Biochemist: Which surface does this minibinder cover? The target is an HMA domain-containing protein from Sulfuricurvum.

Target: MGRIILGMLLVSSLMYGREWTLHIEGMHCIACTLAVKKALYGVKGVTNAKVNFKTQTAVVTADETVTLRMMQDAVQQTGYTANALIRH

Starting binder: SRAMIKFIKSNSKENKKLLKVNKKAAKKLKKPTSKDLAEDAVDAADTQEREMEKLIEKAEKGEGEEELIKLNEKYTITIAFLIDIIAAQ

Modelled complex:
């Protein structure tokens, strides 16, 4: 129990990674998720992106160099609009 | 129209061949992000392929030609997307 918790904290600290949950307006199909996911992976520092069109969300793992604006700009290039979710 | 359905059937066969080849190539991708993205594209394409088979059959019976045209476009775009991921590697 304590080793798992300690390991999770160490990984977060050493990798300095952040997790974002974004709402993607207008994303209604599987093909849409591919475009959004590719756009997010195009942002330097993004290491993982899980995109769900049914909930219109993207859960993004990125290093500390990645800002909300960088992800929003990338997604906007695909024709969709991303906003940070305040609440899950 | 029958000419449109024949075109789509031919296009679908080509996309099916491309999917088979590029699915194998996707397994050789090294970048984790490219591999993850390609896996999603393959899953989407596999689903679309099965749907194409059903809608072609229905369209030959005179039903759902508009749905078939739209799916064929999505299927073609998904295959092109997969090819681009692999080419960028």
């Amino acid at each position: 129990m304590g080793r798992i918790i300690l390991g999770m904290l160490l990984v977060s600290s050493l990798m300095y990674g952040r997790e974002w949950t974004l709402h993607i307006e207008g994303m209604h199909c599987i093909a849409c998720t591919l475009a959004v996911k590719k756009a997010l992976y195009g942002v330097k520092g993004v290491t993982n992106a899980k995109v769900n069109f049914k909930t219109q969300t993207a859960v993004v793992t990125a290093d500390e160099t990645v800002t909300l604006r960088m992800m929003q700009d990338a997604v906007q290039q695909t024709g969709y609009t991303a906003n940070a979710l305040i609440r899950h | 129209s029958r000419a449109m359905i024949k075109f789509i059937k031919s296009n679908s066969k080509e996309n099916k061949k491309l999917l088979k080849v590029n699915k194998k190539a996707a397994k050789k991708l090294k970048k984790p992000t490219s591999k993850d993205l390609a896996e999603d594209a393959v899953d989407a394409a596999d689903t679309q392929e099965r749907e194409m088979e059903k809608l072609i059959e229905k369209a030959e019976k005179g039903e759902g030609e508009e749905e078939l045209i739209k799916l064929n476009e999505k299927y073609t775009i998904t295959i092109a997307f997969l090819i681009d991921i692999i080419a960028a590697q």

Structural biologist: It covers a helical face, where target L34 and Y41 offer nonpolar surface and target K37 and K38 carry positive charge. All structures and binding effects here are computed, not measured. Residues belong to the binder unless we call them the target's.

Biochemist: A41, in the binder's second helix, touches target L34. How would A41I change the interaction?

Structural biologist: It is predicted to weaken it. No reliable pose emerges; perhaps the branched side chain lacks room.

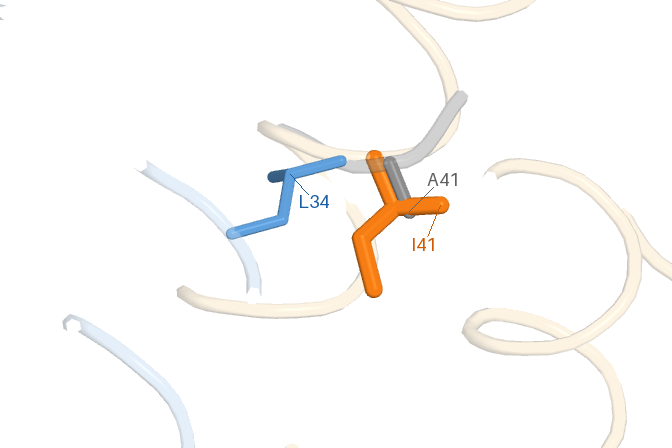
A41I beside target L34, with the old side chain gray, the new one orange and target residues blue. The close-ups each come from a single predicted structure, whose polar contacts are dashed; some don't hold up in repeat predictions, and the text doesn't count them.

Biochemist: F81, in the third helix, rests against target L34 and K38. How do you rate A41L+F81V for affinity?

Structural biologist: Negative, by prediction, with an uncertain pose. Crowding at 41 or lost aromatic packing could be responsible.

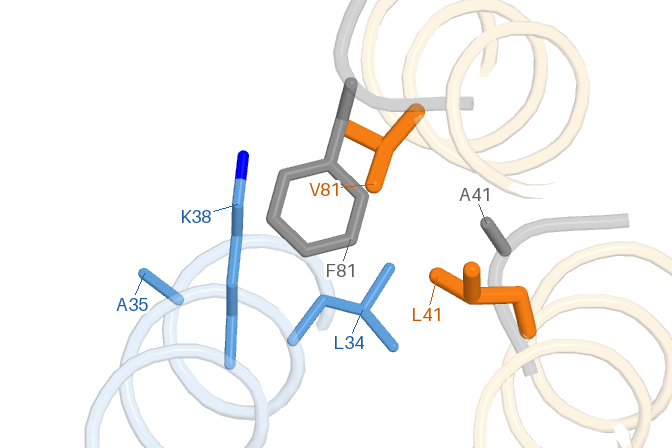
A41L+F81V near target L34, A35 and K38.

Biochemist: T33 in the second helix touches target Y41, while K70 in the third has no steady partner. What do you anticipate from T33K+K70F?

Structural biologist: A predicted improvement, making this the running best. K33 keeps the contact, reaches target T47 and hydrogen-bonds to the backbone of target V46, while F70 makes no lasting contact. Lysine's reach may help, but neither substitution is isolated.

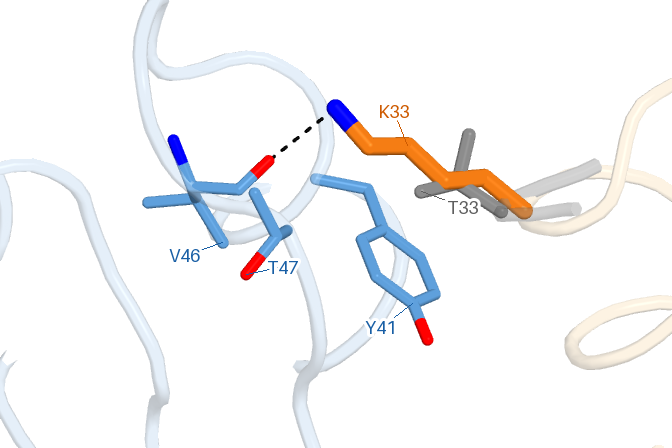
T33K with target Y41, V46 and T47.

Biochemist: Near K33, D36 forms a salt bridge with target K37 and a hydrogen bond with target Y41. How would K33A+D36E affect binding?

Structural biologist: It is expected to weaken it greatly. The pose is unresolved, so contacts cannot apportion the blame.

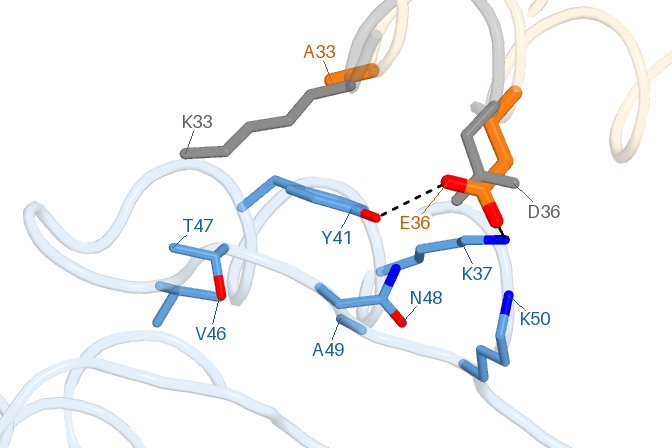
K33A+D36E near target K37, Y41, V46 and T47.

Biochemist: The binder's T47, in the second helix, has no steady contact. Is T47Y positive, negative or null?

Structural biologist: Strongly positive in the prediction, and it joins the running best. Y47 shows no steady contact either, though A44 now meets target I30. The contacts don't explain so large a gain.

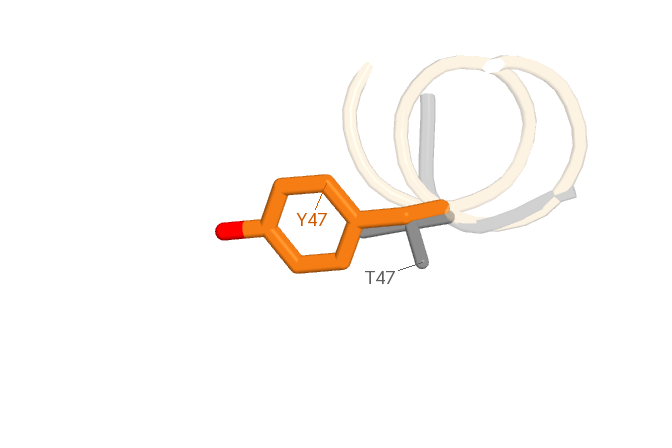
T47Y, with no target residue close enough to draw.

Biochemist: D36 still engages target K37 and Y41. What would you expect from D36A?

Structural biologist: A steep predicted decline, with no dependable pose. Alanine can form neither the salt bridge nor the side-chain hydrogen bond, which probably explains it.

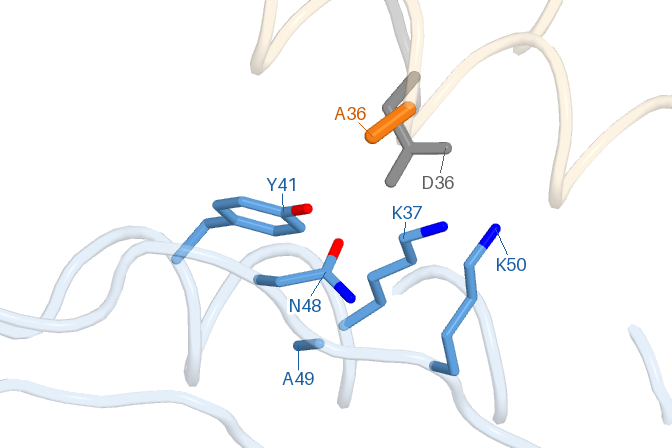
D36A near target K37 and Y41.

Biochemist: K74, in the third helix, has no stable partner on the target. How would K74D change the interaction?

Structural biologist: It is predicted to strengthen it, and is carried forward. D74 nestles against target C29 and I30 and hydrogen-bonds to the backbone of target I30 and A31. Aspartate plausibly caps the exposed amides where that helix begins. F70 now reaches target C29 and I77 meets target A31, while A44 loses its contact.

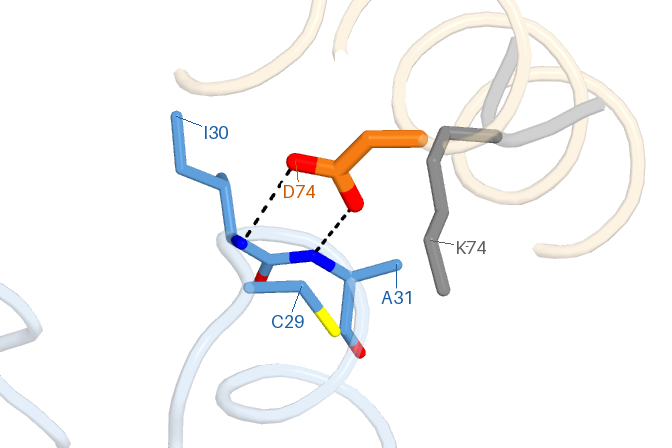
K74D with target C29, I30 and A31.

Biochemist: How do you rate D36W, replacing the carboxylate that holds target K37 and Y41?

Structural biologist: Strongly negative, as modelled. Tryptophan lies against target Y41 but loses both polar bonds, and D74 loses its packing. Bulk apparently cannot replace the charge.

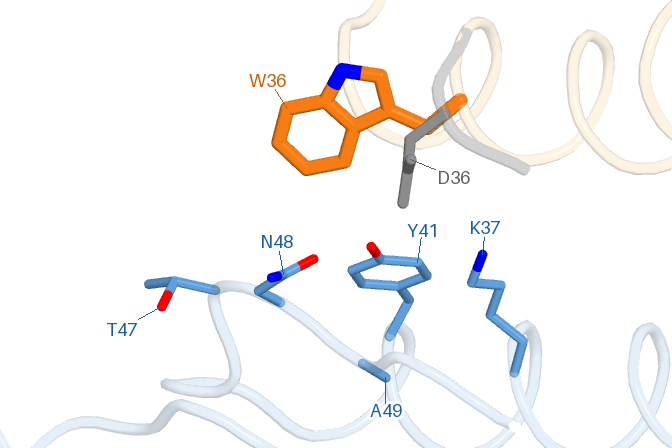
D36W near target K37 and Y41.

Biochemist: What about D36E+D74A, changing both that aspartate and the one at the start of the target helix?

Structural biologist: A large decline in predicted binding. E36 keeps the salt bridge and hydrogen bond, whereas A74 only grazes target A31. The lost backbone bonds are the likelier cause, though glutamate may contribute.

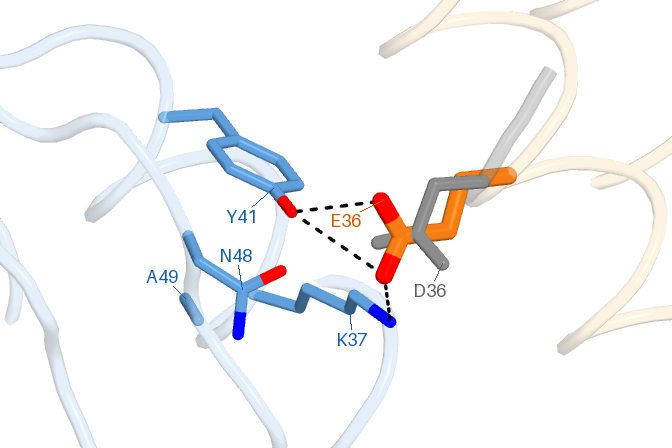
D36E near target K37 and Y41.

Biochemist: L37 lies against target K37 and K38. How would L37Y alter binding?

Structural biologist: It is predicted to weaken it sharply. Tyrosine keeps both partners and adds packing and a backbone hydrogen bond at target L34. However, D36 loses packing against target Y41, and F81 against target K38, suggesting that the ring disturbs its neighbours.

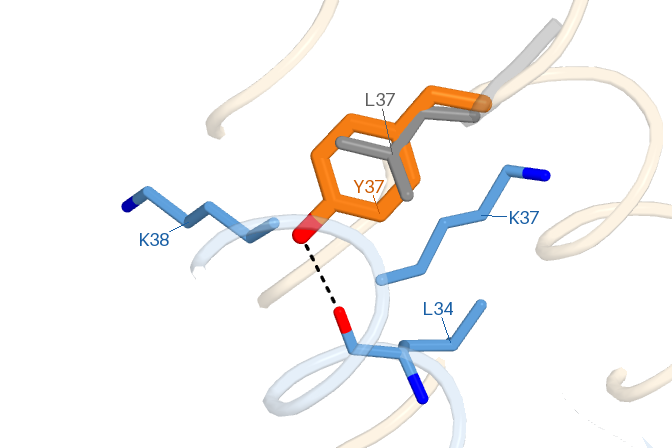
L37Y with target L34, K37 and K38.

Biochemist: D40, in the second helix, also forms a salt bridge with target K37. Rate D40I for affinity.

Structural biologist: Very negative, by prediction. Isoleucine touches target L34 and K37, but nonpolar contact seems a poor exchange for the charge pair.

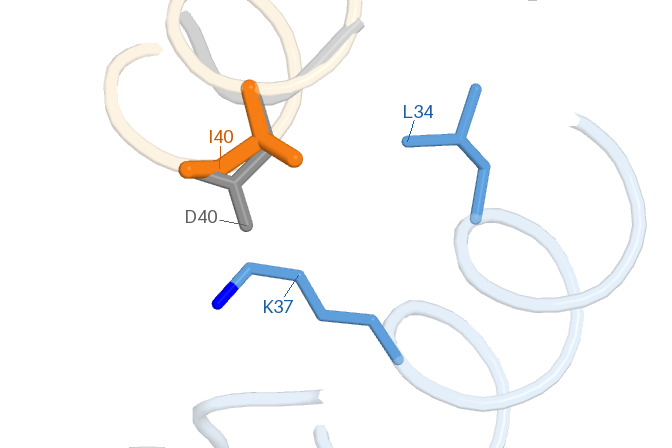
D40I beside target L34 and K37.

Biochemist: F81 covers target L34 and K38. What do you anticipate from F81Y?

Structural biologist: A decline in computed affinity, although tyrosine keeps both contacts and hydrogen-bonds to the backbone of target L34. Stripping water from the hydroxyl may cost more than that bond returns.

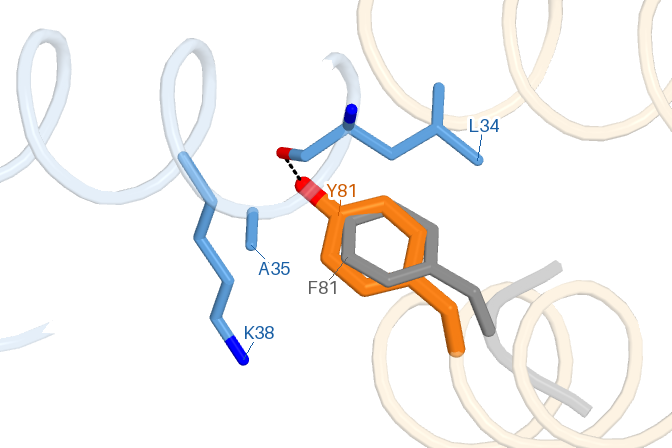
F81Y with target L34, A35 and K38.

Biochemist: T78, in the third helix, touches target L34. How would T78F change the interaction?

Structural biologist: It is expected to weaken it greatly. The ring spreads over target I30, A31 and L34, but F70 and D74 lose target C29, and D74 loses its bond to target I30. It may wedge that end of the interface open.

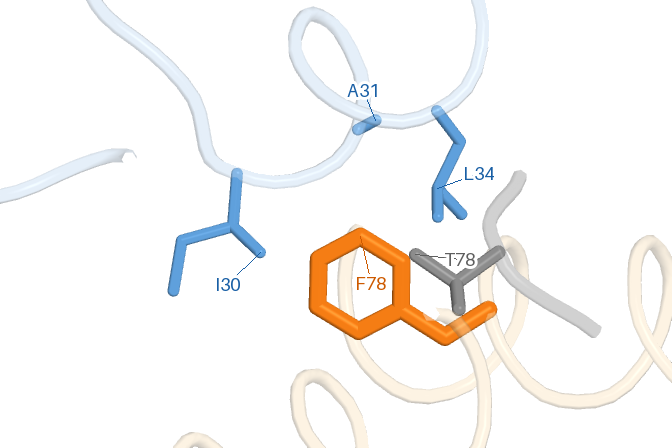
T78F with target I30, A31 and L34.

Biochemist: Q48, in the second helix, leans on target I30. Is Q48A positive, negative or null?

Structural biologist: Negative, as predicted here. Alanine scarcely reaches target I30, so glutamine's length probably supplies useful packing.

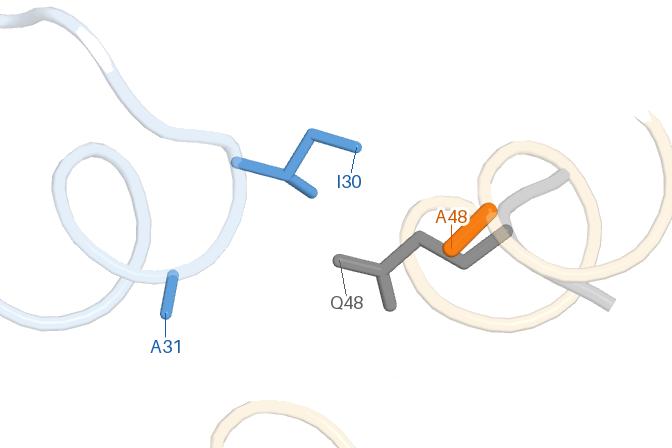
Q48A near target I30 and A31.

Biochemist: What would you expect from D40Q+T78W, replacing partners of target K37 and L34 respectively?

Structural biologist: A large predicted decline. This mutant has no trustworthy pose, though lost charge at 40 and added bulk at 78 would both fit the single mutants.

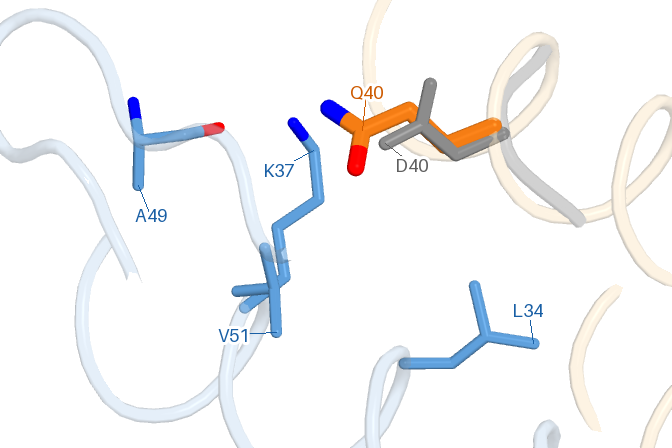
D40Q, with the mutant laid onto the earlier design's pose, near target L34 and K37.

Biochemist: D40 pairs with target K37, and D74 with the target's backbone. How would D40E+D74F affect binding?

Structural biologist: It is modelled to weaken it severely. E40 retains the salt bridge. F74 touches target C29 and A31 without the hydrogen bonds, and F70 and I77 lose their contacts. I suspect position 74, but cannot separate the substitutions.

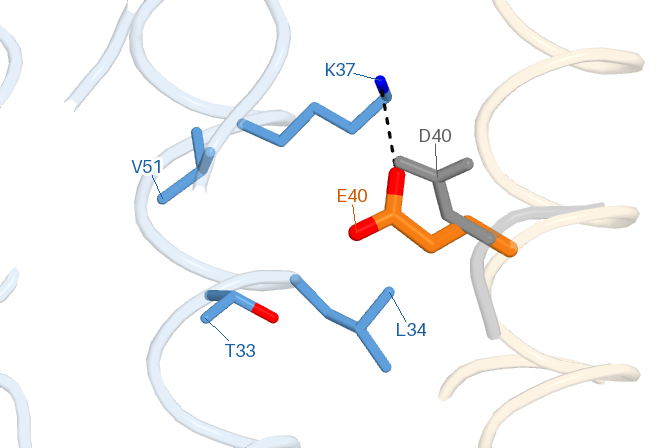
D40E near target L34 and K37.

Biochemist: Q89, at the binder's tail, makes no steady contact. How do you rate Q89D?

Structural biologist: Null, by prediction, so the running best keeps Q89. D89 finds no partner either, and new contacts from L37 to target Y41 and I85 to target K38 bring no evident benefit.

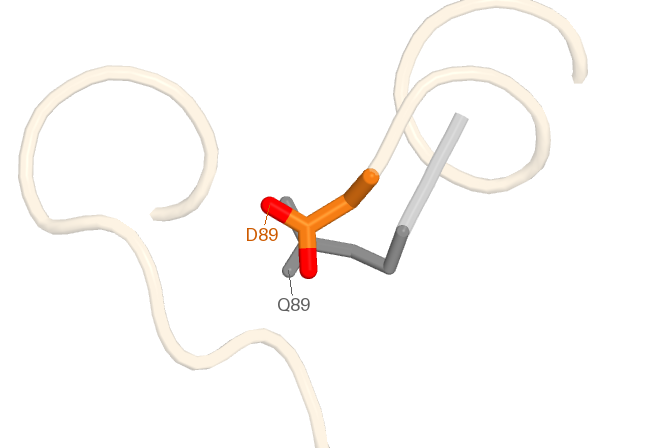
Q89D, with no target residue close enough to draw.

Biochemist: What do you anticipate from L37A, shortening the leucine against target K37 and K38?

Structural biologist: A steep fall in predicted affinity. Alanine touches only target K37; leucine probably suits the site by spanning the hydrocarbon stems of both lysines.

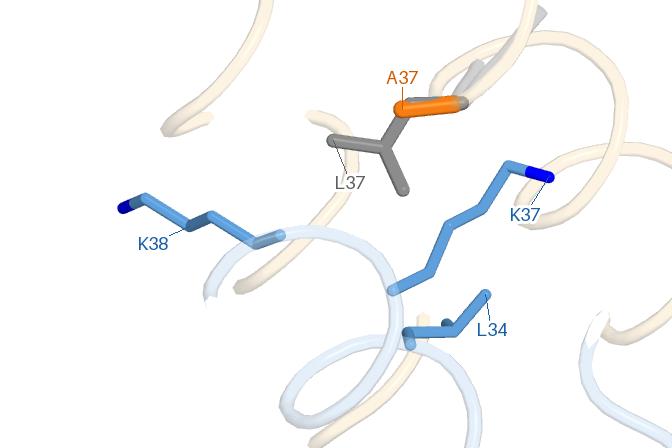
L37A with target L34, K37 and K38.

Biochemist: In the running best, Y47 now rests on target I30, and F81 on target L34 and K38. How would Y47H+F81L change the interaction?

Structural biologist: It is predicted to weaken it. H47 merely brushes target I30, and L81 keeps only target L34. Either smaller side chain could account for the loss.

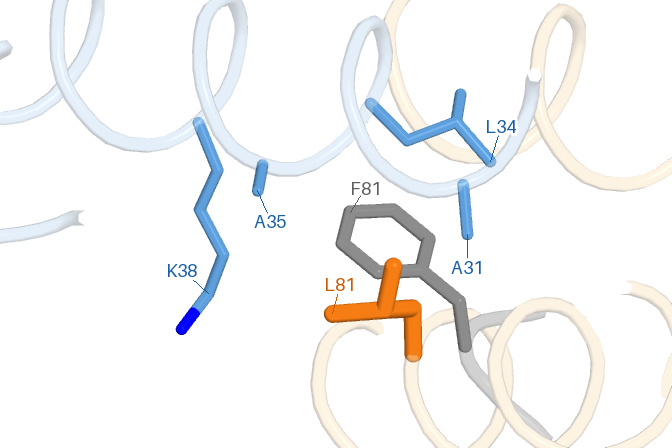
F81L near target A31, L34, A35 and K38.

Biochemist: Which design comes out best overall?

Structural biologist: The one carrying T33K+T47Y+K70F+K74D, with a confidently modelled interface and far better predicted binding than the start.

Its sequence: SRAMIKFIKSNSKENKKLLKVNKKAAKKLKKPKSKDLAEDAVDAADYQEREMEKLIEKAEKGEGEEELIFLNEDYTITIAFLIDIIAAQ

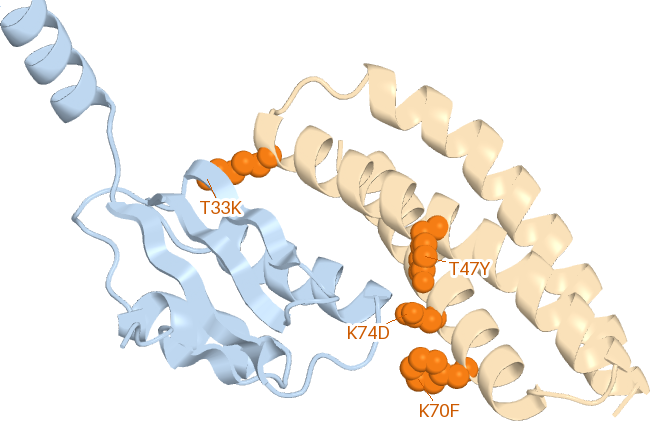
The whole final complex, with the target pale blue, the binder pale orange and side chains that differ from the start as orange spheres.

Biochemist: So what does this target want from a binder?

Structural biologist: The predictions favor carboxylates at two sites. D36 and D40 pair with target K37, with D36 also bonding to target Y41, while D74 accepts backbone hydrogen bonds from target I30 and A31. Glutamate at 36 or 40 appears only in double mutants, so its own effect remains open.

Around these, they favor closely fitted packing: leucine at 37 across the target's lysines, phenylalanine at 81, and small residues, alanine at 41 and threonine at 78, against target L34. Tyrosine at 47 and glutamine at 48 cover target I30. K33 and F70 extend the edges, though their benefit is seen only as a pair.

They argue against removing those carboxylates, trimming 37 or 48, adding bulk at 41 or 78, and putting tyrosine at 37 or 81. An extra contact or hydrogen bond often accompanies weaker predicted binding here, so weigh it against the interactions it displaces.